# Shaping a nanobody against a GntR-type helix-turn-helix protein

The site on this HTH gntR-type domain-containing protein from Actinomycetes poses a mixed chemical problem. Its helices place arginines and glutamates among nonpolar residues, while nearby strands and loops expose aromatic rings, prolines and backbone groups. A binder has to cover this surface while compensating polar groups for the water they lose.

Target sequence: MNFQPDAEIDHEGPVTPYQQLAGILRARIKRGDWQPNRAISSETQLVQQYGLARTTVRRAIAVLVEEGLVFTVPQRGTYVAPQPEGSDGE

The starting design is a 125-residue nanobody (VHH): QVQLQESGGGLVQAGGSLRLSCAASGRTSSIKTVGWFRKAPGKEREFVAAIALRVGVTYYADSVKGRFAFSRDNAKNTVYLQMNSLKPEDTAVYYCVAVAVERDDDGYLRPYEYWGQGTQVTVSS

This is the structural model for those sequences.
Amino acid sequence: MNFQPDAEIDHEGPVTPYQQLAGILRARIKRGDWQPNRAISSETQLVQQYGLARTTVRRAIAVLVEEGLVFTVPQRGTYVAPQPEGSDGE
Amino acid sequence: QVQLQESGGGLVQAGGSLRLSCAASGRTSSIKTVGWFRKAPGKEREFVAAIALRVGVTYYADSVKGRFAFSRDNAKNTVYLQMNSLKPEDTAVYYCVAVAVERDDDGYLRPYEYWGQGTQVTVSS
């Protein structure tokens, strides 16, 4: 799914909010909003920013963890994994 | 479920080396990240190191960078933490942690974290 990094959650569309958040966060990571080895926004910050339930935020993060884009360190946060150098055009 | 068992701790003189092991059993294919934390008396539990298994990328706390290194044996579902140039400040109980992503009965992906029971590392001056 192609999301803009500054997109807002569309609660009325066919894509679930957690899938939208996963796509938005993926776009933000690709844009460089967080550098490799740095934490992304906390679950609490994401709940507040996007107006989503904590379980929804956790599901979005789980999608990104499954893809290997981020990793979660308990009690510290969710961190951007370094990606191999490649074509920026993907 | 995932179970983790640490081993390899012990007593060593400053400048020495130890290798910690974290063996995983159960639903090991769901594990995405393995890490190490340590807890010293009078201090909060602190991050030591982590490996993102799919990409093989490792992360270290600044205090251990250059001295500690991951390796792994995928056939045994085991990661290792080689600890070199040990200092008395490295004395702590070391805990292995795994972050898994599992699909529950309702079809949704959920994160889980699993912790080992810890292994004592004591570095004498």

All structures and binding outcomes described here come from computation, not measurement. Each round applies script-chosen swaps to the working design, the best one so far. Numbering is sequential along each chain rather than by an antibody scheme. Swaps are always in the binder, whose variable loops are CDR1, CDR2 and CDR3.

## The charged helical face

Round 1 makes the swaps K32F in CDR1 and L109F in CDR3, and the variant is predicted to bind the target worse. In the starting design, K32 lies against target V65 and E66 and forms a salt bridge with the glutamate, which binder L109 also touches. The variant cannot be placed reliably, so its contacts are unknown. Losing a charge pair and crowding an acid with rings are both possible costs. The starting design is retained.

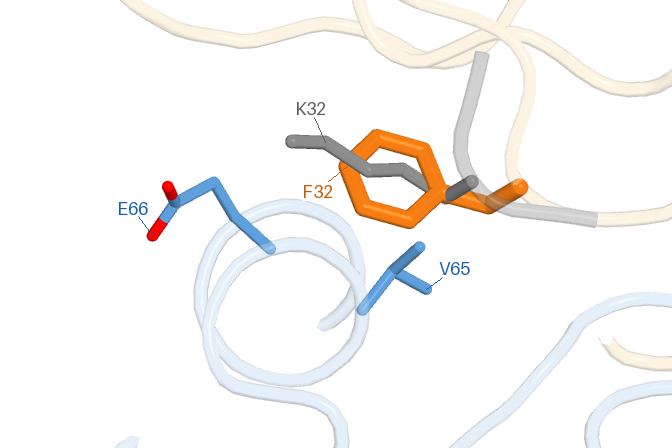
K32F near target V65 and E66, with the old side chain in gray, the new one in orange and target residues in blue. Here and below, any dashes link polar atoms that lie close in one sampled model; the text counts only contacts that most of the models share.

Round 2 combines Y108G and R110N in CDR3, and with them the binder likely ranks above the working design in predicted binding. Glycine gives up most of the tyrosine's contact with target Y18 and R59. Asparagine replaces a positive charge close to target R59 with a hydrogen bond to it, and binder D106 gains a salt bridge to the same arginine. Farther away, binder T33 gains a hydrogen bond to the backbone of target T72.

Relief of charge repulsion is a reasonable explanation, although this round cannot separate the swaps. Both are carried forward.

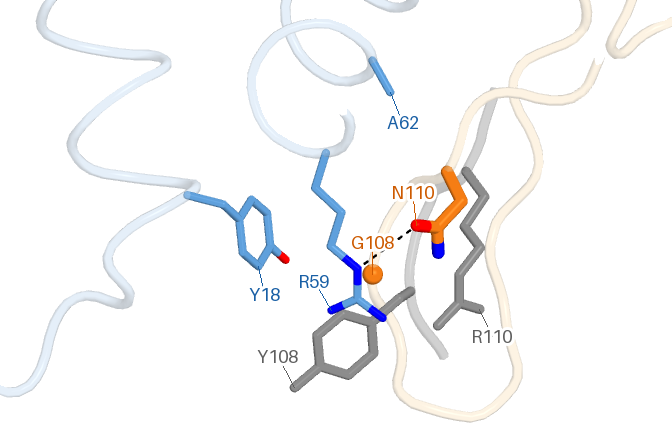
Y108G and R110N beside target Y18, R59 and A62.

## The strands and adjoining loops

Round 3 puts Y59H in CDR2 and V99I in CDR3, and predicted binding plausibly stays the same. Histidine keeps the tyrosine's contact with target F71, loses its hydrogen bond to target N37, and meets target V73 and Y79. Isoleucine rests on target P74 just as valine does. The gains and losses may offset each other, and neither swap is kept.

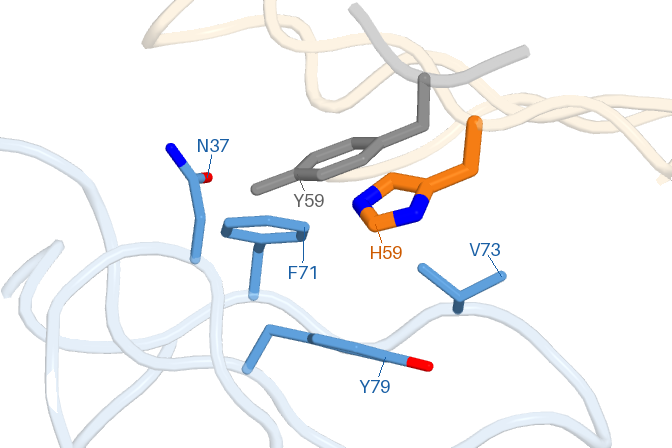
Y59H among target N37, F71, V73 and Y79.

Round 4 tests T33R in CDR1, after which predicted affinity stands far below that of the working design. Threonine hydrogen-bonds to the backbone of target T72, whereas the arginine variant has no dependable bound structure. A small residue this close to the target's main chain probably leaves too little room for a long, charged replacement. T33 stays.

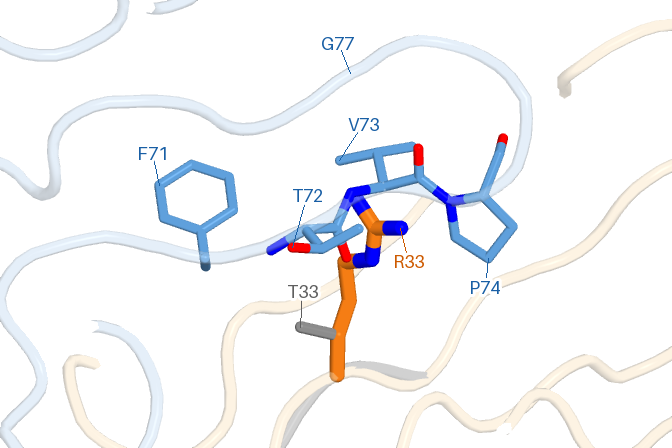
T33R laid onto the earlier design's pose, with target F71, T72, V73, P74 and G77.

## The nonpolar helical patch and the CDR2 contacts

Round 5 introduces P111L in CDR3, and the variant is predicted to bind the target better. Proline touches target R58 and A62. Leucine spreads across target I61, A62 and V65, and its backbone hydrogen-bonds to target R58. Elsewhere, binder F37 gains contact with target V73 and binder V99 with target T72, while binder T33 loses its hydrogen bond.

Leucine probably covers this nonpolar patch more fully, and removing the proline ring may also let the backbone adjust. P111L joins the working design.

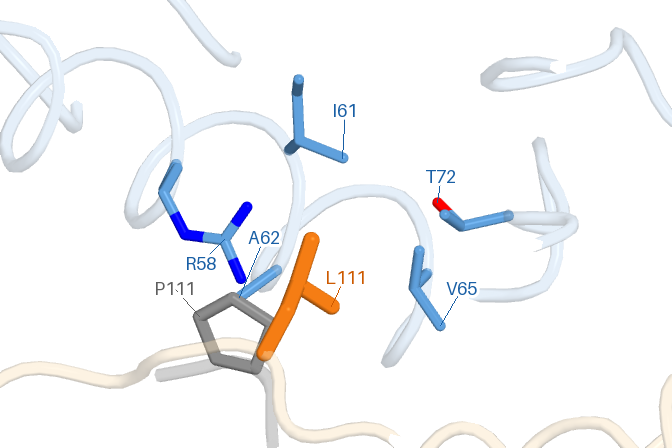
P111L with target R58, I61, A62, V65 and T72.

Round 6 pairs Y59D in CDR2 with L111F in CDR3, and the binder likely ranks below the working design in computed binding. Aspartate trades the tyrosine's packing against target N37 and F71 for a salt bridge with target R76. Phenylalanine touches target R58, I61 and A62, but lacks leucine's backbone hydrogen bond and its contact with target V65. The new charge pair apparently cannot repay these losses, though either swap could be responsible. Both are dropped.

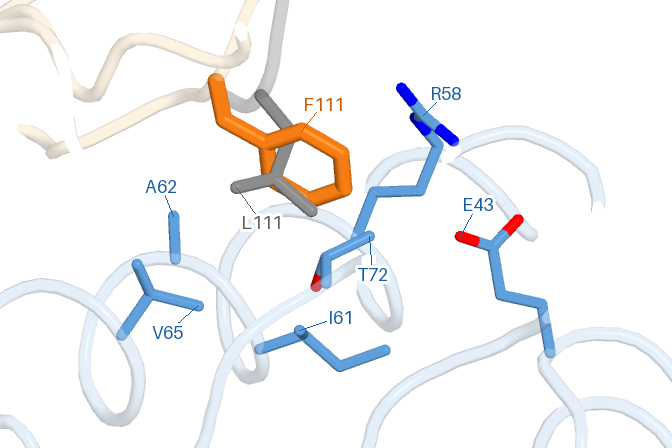
L111F with target E43, R58, I61, A62, V65 and T72.

Round 7 sets Y59F in CDR2 alongside E113R in CDR3, and modelled binding is plausibly unchanged. Phenylalanine stays against target F71 and exchanges target N37 for Y79, suggesting that the tyrosine hydroxyl is dispensable. Arginine gives up the glutamate's contact with target P74 and sits near target R58. Those like charges bring no evident net penalty, which the contacts do not explain. Neither swap is adopted.

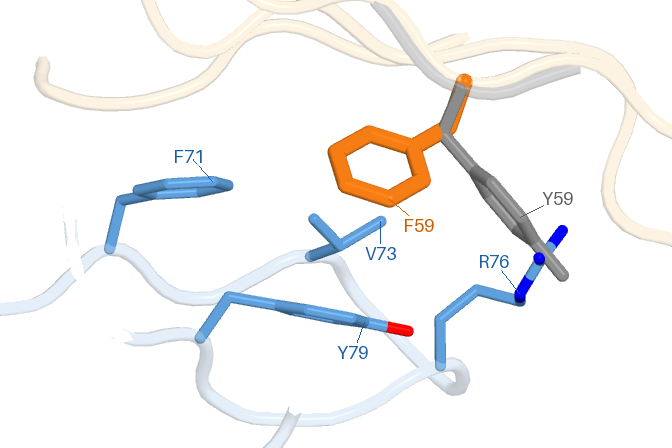
Y59F with the old binder laid onto the new pose, near target F71, V73, R76 and Y79.

Round 8 tests L111F alone, and expected affinity falls below that of the working design. The ring reaches target R58, I61, A62 and V65, but the backbone hydrogen bond to R58 disappears, as does the contact between binder V99 and target T72. A broad, rigid ring may cover the patch only by displacing the loop. This swap could account for the decline in round 6, leaving the effect of Y59D unresolved. Leucine stays.

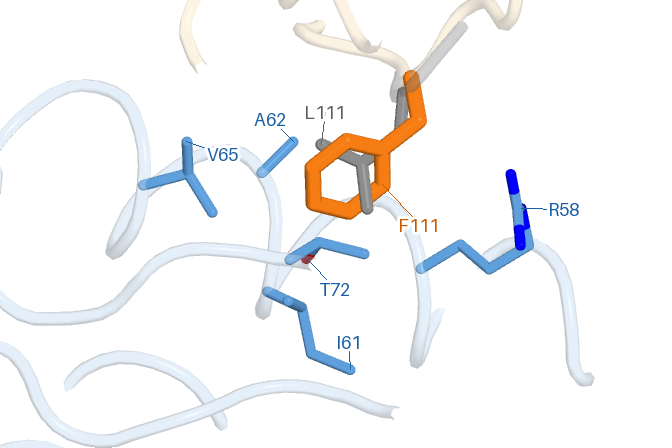
L111F against target R58, I61, A62, V65 and T72.

Round 9 makes the CDR2 swap V57S, and the variant is predicted to bind about as well as the working design. Serine preserves valine's contact with target P82, and binder L109 picks up target A62. This loop contact seems to accept a small side chain whether polar or nonpolar. The working design keeps valine.

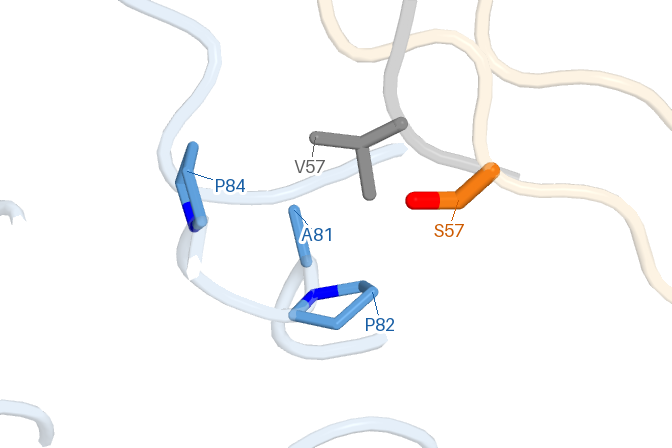
V57S beside target A81, P82 and P84.

Round 10 combines K32I in CDR1 with V99P in CDR3, likely placing the binder below the working design in predicted binding. Isoleucine still touches target V65 but cannot reproduce lysine's salt bridge to target E66. Proline retains valine's contacts with target T72 and P74. Binder T33 regains its hydrogen bond, yet binder L111 loses target I61 and A62. The missing charge pair, a proline-induced shift in CDR3, or both could explain the result, and both swaps are discarded.

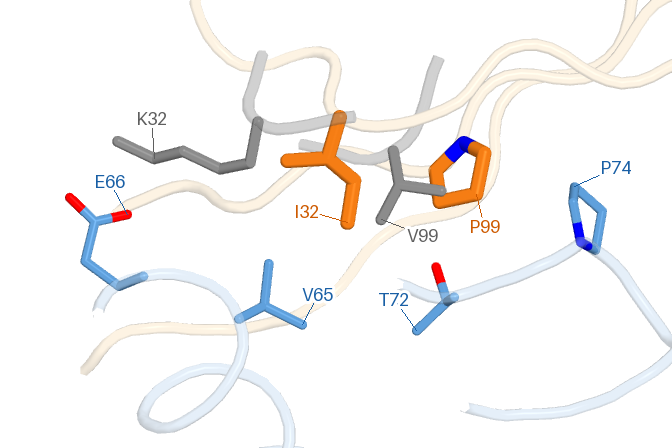
K32I and V99P with target V65, E66, T72 and P74.

Round 11 puts L111I in place, and computed binding is plausibly the same as before. Isoleucine holds target I61 and A62 without the V65 contact or the backbone hydrogen bond to target R58. That bond therefore seems inessential, and its loss alone is unlikely to explain the phenylalanine result. An aliphatic side chain of leucine's size may matter more. The working design keeps L111.

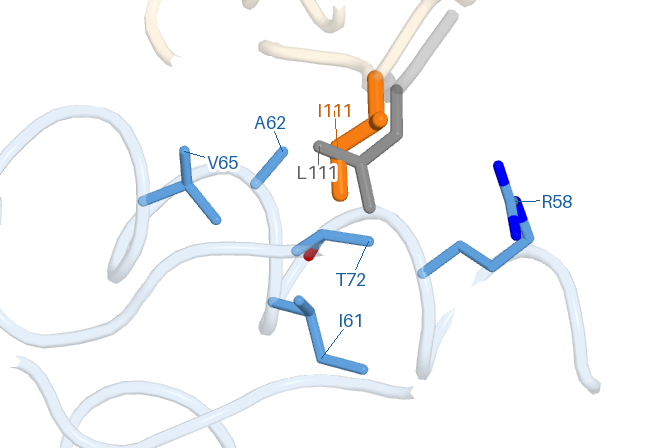
L111I near target R58, I61, A62, V65 and T72.

## CDR3 along the target helix

Round 12 introduces D106W in CDR3, and predicted affinity stands far below that of the working design. Aspartate forms a salt bridge with target R59, while the tryptophan variant yields no trustworthy placement. The swap removes a complementary charge and adds a bulky ring beside the helix, and either could disrupt the fit. D106 is retained.

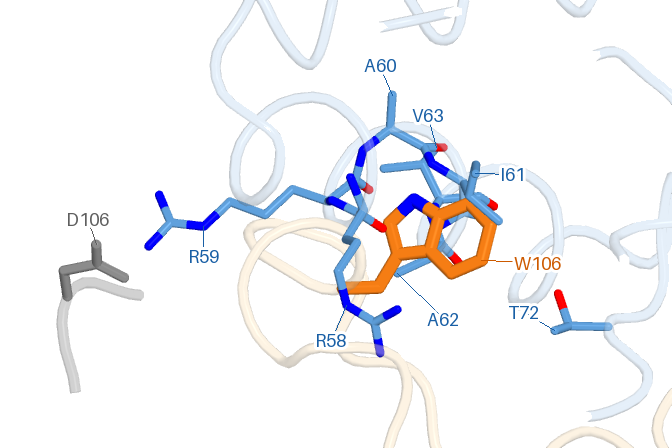
D106W laid onto the earlier design's pose, with target R58 through V63 and T72.

Round 13 joins V101P and L111V in CDR3, and the variant is expected to bind the target worse. Proline keeps the contact with target V65 and adds E66. Valine at 111 touches target A62 and V65, but loses target I61 and the backbone hydrogen bond to R58. Among other shifts, the salt bridge between binder K32 and target E66 breaks. Valine may be too short for the patch, or proline may disturb its neighbours. Neither is kept.

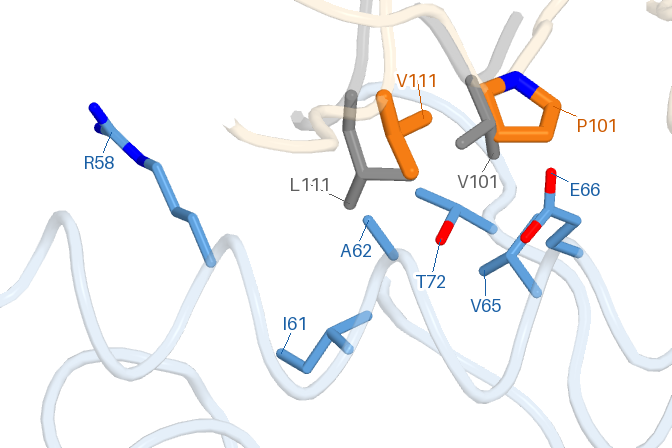
V101P and L111V with target R58, I61, A62, V65, E66 and T72.

Round 14 makes the CDR3 swaps V101K and D104W, with which the binder likely ranks far below the working design in modelled binding. Beforehand, V101 rests on target V65 and D104 only grazes target R59. No reliable complex emerges for the variant. A charge at a nonpolar contact could be costly, as could a large ring replacing an acid near arginine, but their effects cannot be separated. Both are rejected.

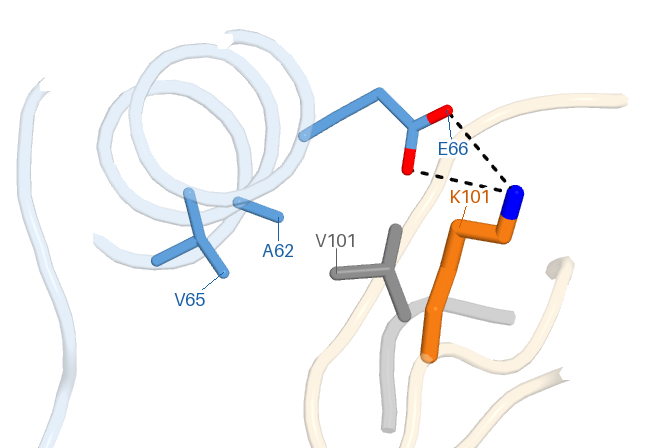
V101K near target A62, V65 and E66.

Round 15 tests D104S, and predicted binding plausibly remains the same. Serine, like aspartate, makes only glancing contact with target R59. Small rearrangements occur along the strands, including the return of binder T33's hydrogen bond. The charge at 104 appears dispensable here, so the decline in round 14 more likely reflects tryptophan's bulk, V101K or both. D104 stays.

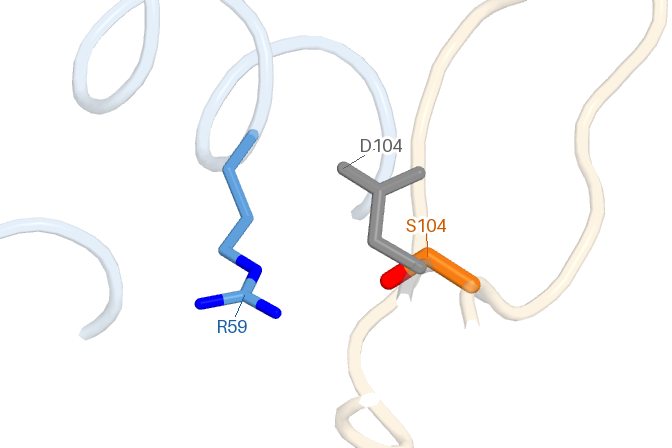
D104S beside target R59.

## The surfaces at target F71 and Y18

Round 16 makes the swap A50S in CDR2, leaving computed affinity about level with that of the working design. Alanine sits against target F71, whereas serine just brushes target V73. Binder R54 gains contact with target G68 and binder E113 loses target P74, among other exchanges. The hydroxyl seems tolerated without finding a useful partner, and the swap is not carried forward.

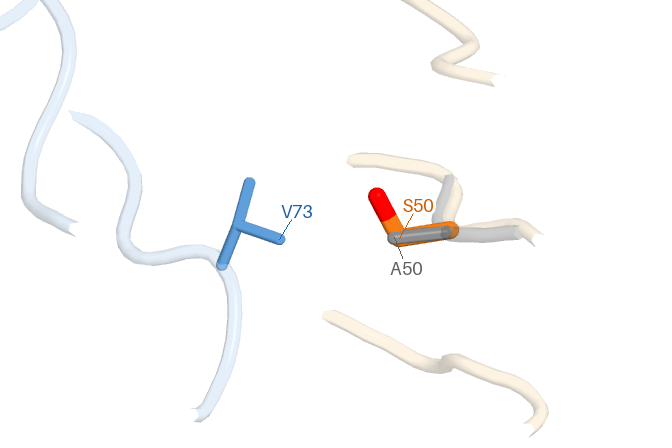
A50S with the old binder laid onto the new pose, next to target V73.

Round 17 applies G108Y in CDR3, and the variant is predicted to bind the target better. Where glycine scarcely reaches target Y18 and R59, the restored tyrosine lies against both. Binder T33 also recovers its hydrogen bond to target T72, and binder R54 meets target G68. An aromatic face is well suited to packing beside another ring and an arginine, which probably explains the gain.

This suggests that round 2 improves through R110N and despite Y108G, although R110N is not tested alone on the starting design. Y108 enters the working design.

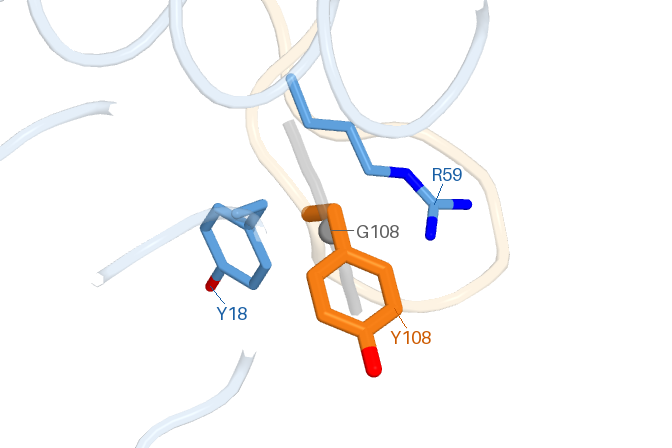
G108Y with target Y18 and R59.

Round 18 combines T33S in CDR1 with Y108K in CDR3, and the binder likely ranks below the working design in predicted binding. Serine preserves threonine's hydrogen bond to the backbone of target T72. Lysine still touches target Y18 and R59, but brings a positive charge close to the arginine. Repulsion is the more apparent explanation, though a cost from losing threonine's methyl group cannot be excluded. Neither swap is kept.

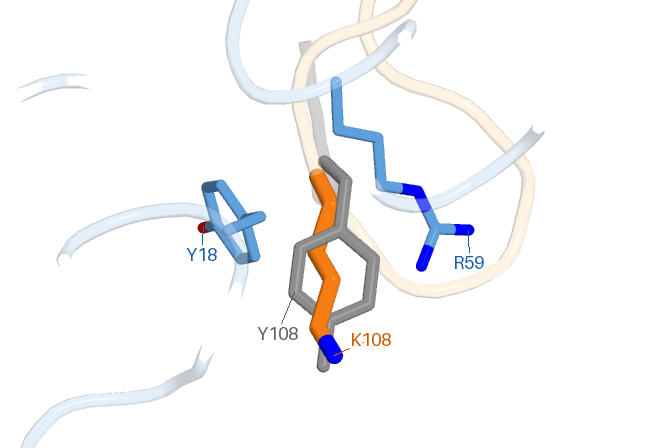
Y108K with target Y18 and R59.

## The whole interface

The best design overall comes from round 17: QVQLQESGGGLVQAGGSLRLSCAASGRTSSIKTVGWFRKAPGKEREFVAAIALRVGVTYYADSVKGRFAFSRDNAKNTVYLQMNSLKPEDTAVYYCVAVAVERDDDGYLNLYEYWGQGTQVTVSS

It differs from the start only by R110N and P111L, yet is predicted to bind far better. Its modelled interface carries moderate confidence.

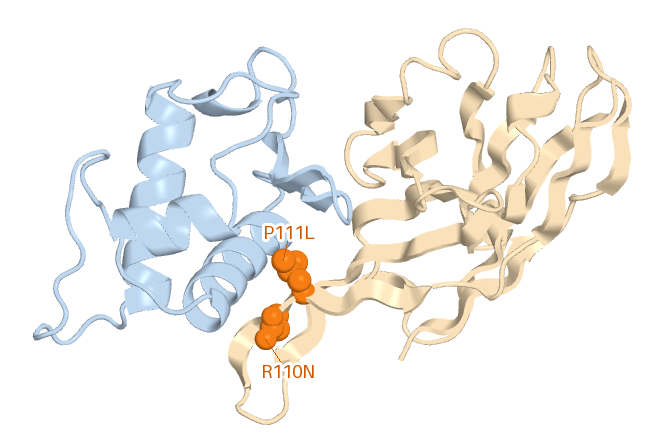
The final complex, with the target in pale blue, the binder in pale orange and the side chains changed by R110N and P111L as orange spheres.

## What the target wants from a binder

The predictions favor a medium-sized aliphatic residue, leucine or isoleucine, at binder position 111 on the patch formed by target I61, A62 and V65. They also favor tyrosine at 108 against target Y18 and R59. Around that arginine, neutral or acidic binder residues appear preferable, notably asparagine at 110 and aspartate at 106. The exact pairing is less certain, since binder D104 supplies the salt bridge in the final model.

Elsewhere on the binder, the predictions support a small residue such as threonine at 33, beside the target backbone. Lysine at 32 facing target E66 and valine at 101 on target V65 seem worth preserving, though that evidence comes from paired swaps. Binder position 59 appears to accept several aromatic rings against target F71, and binder positions 50, 57 and 104 each tolerate serine.

The clearest things to avoid in the binder are arginine at 33, tryptophan at 106 and, less severely, phenylalanine at 111. Paired swaps also argue against V101K with D104W, proline at 99 or 101, and positive charge close to target R59.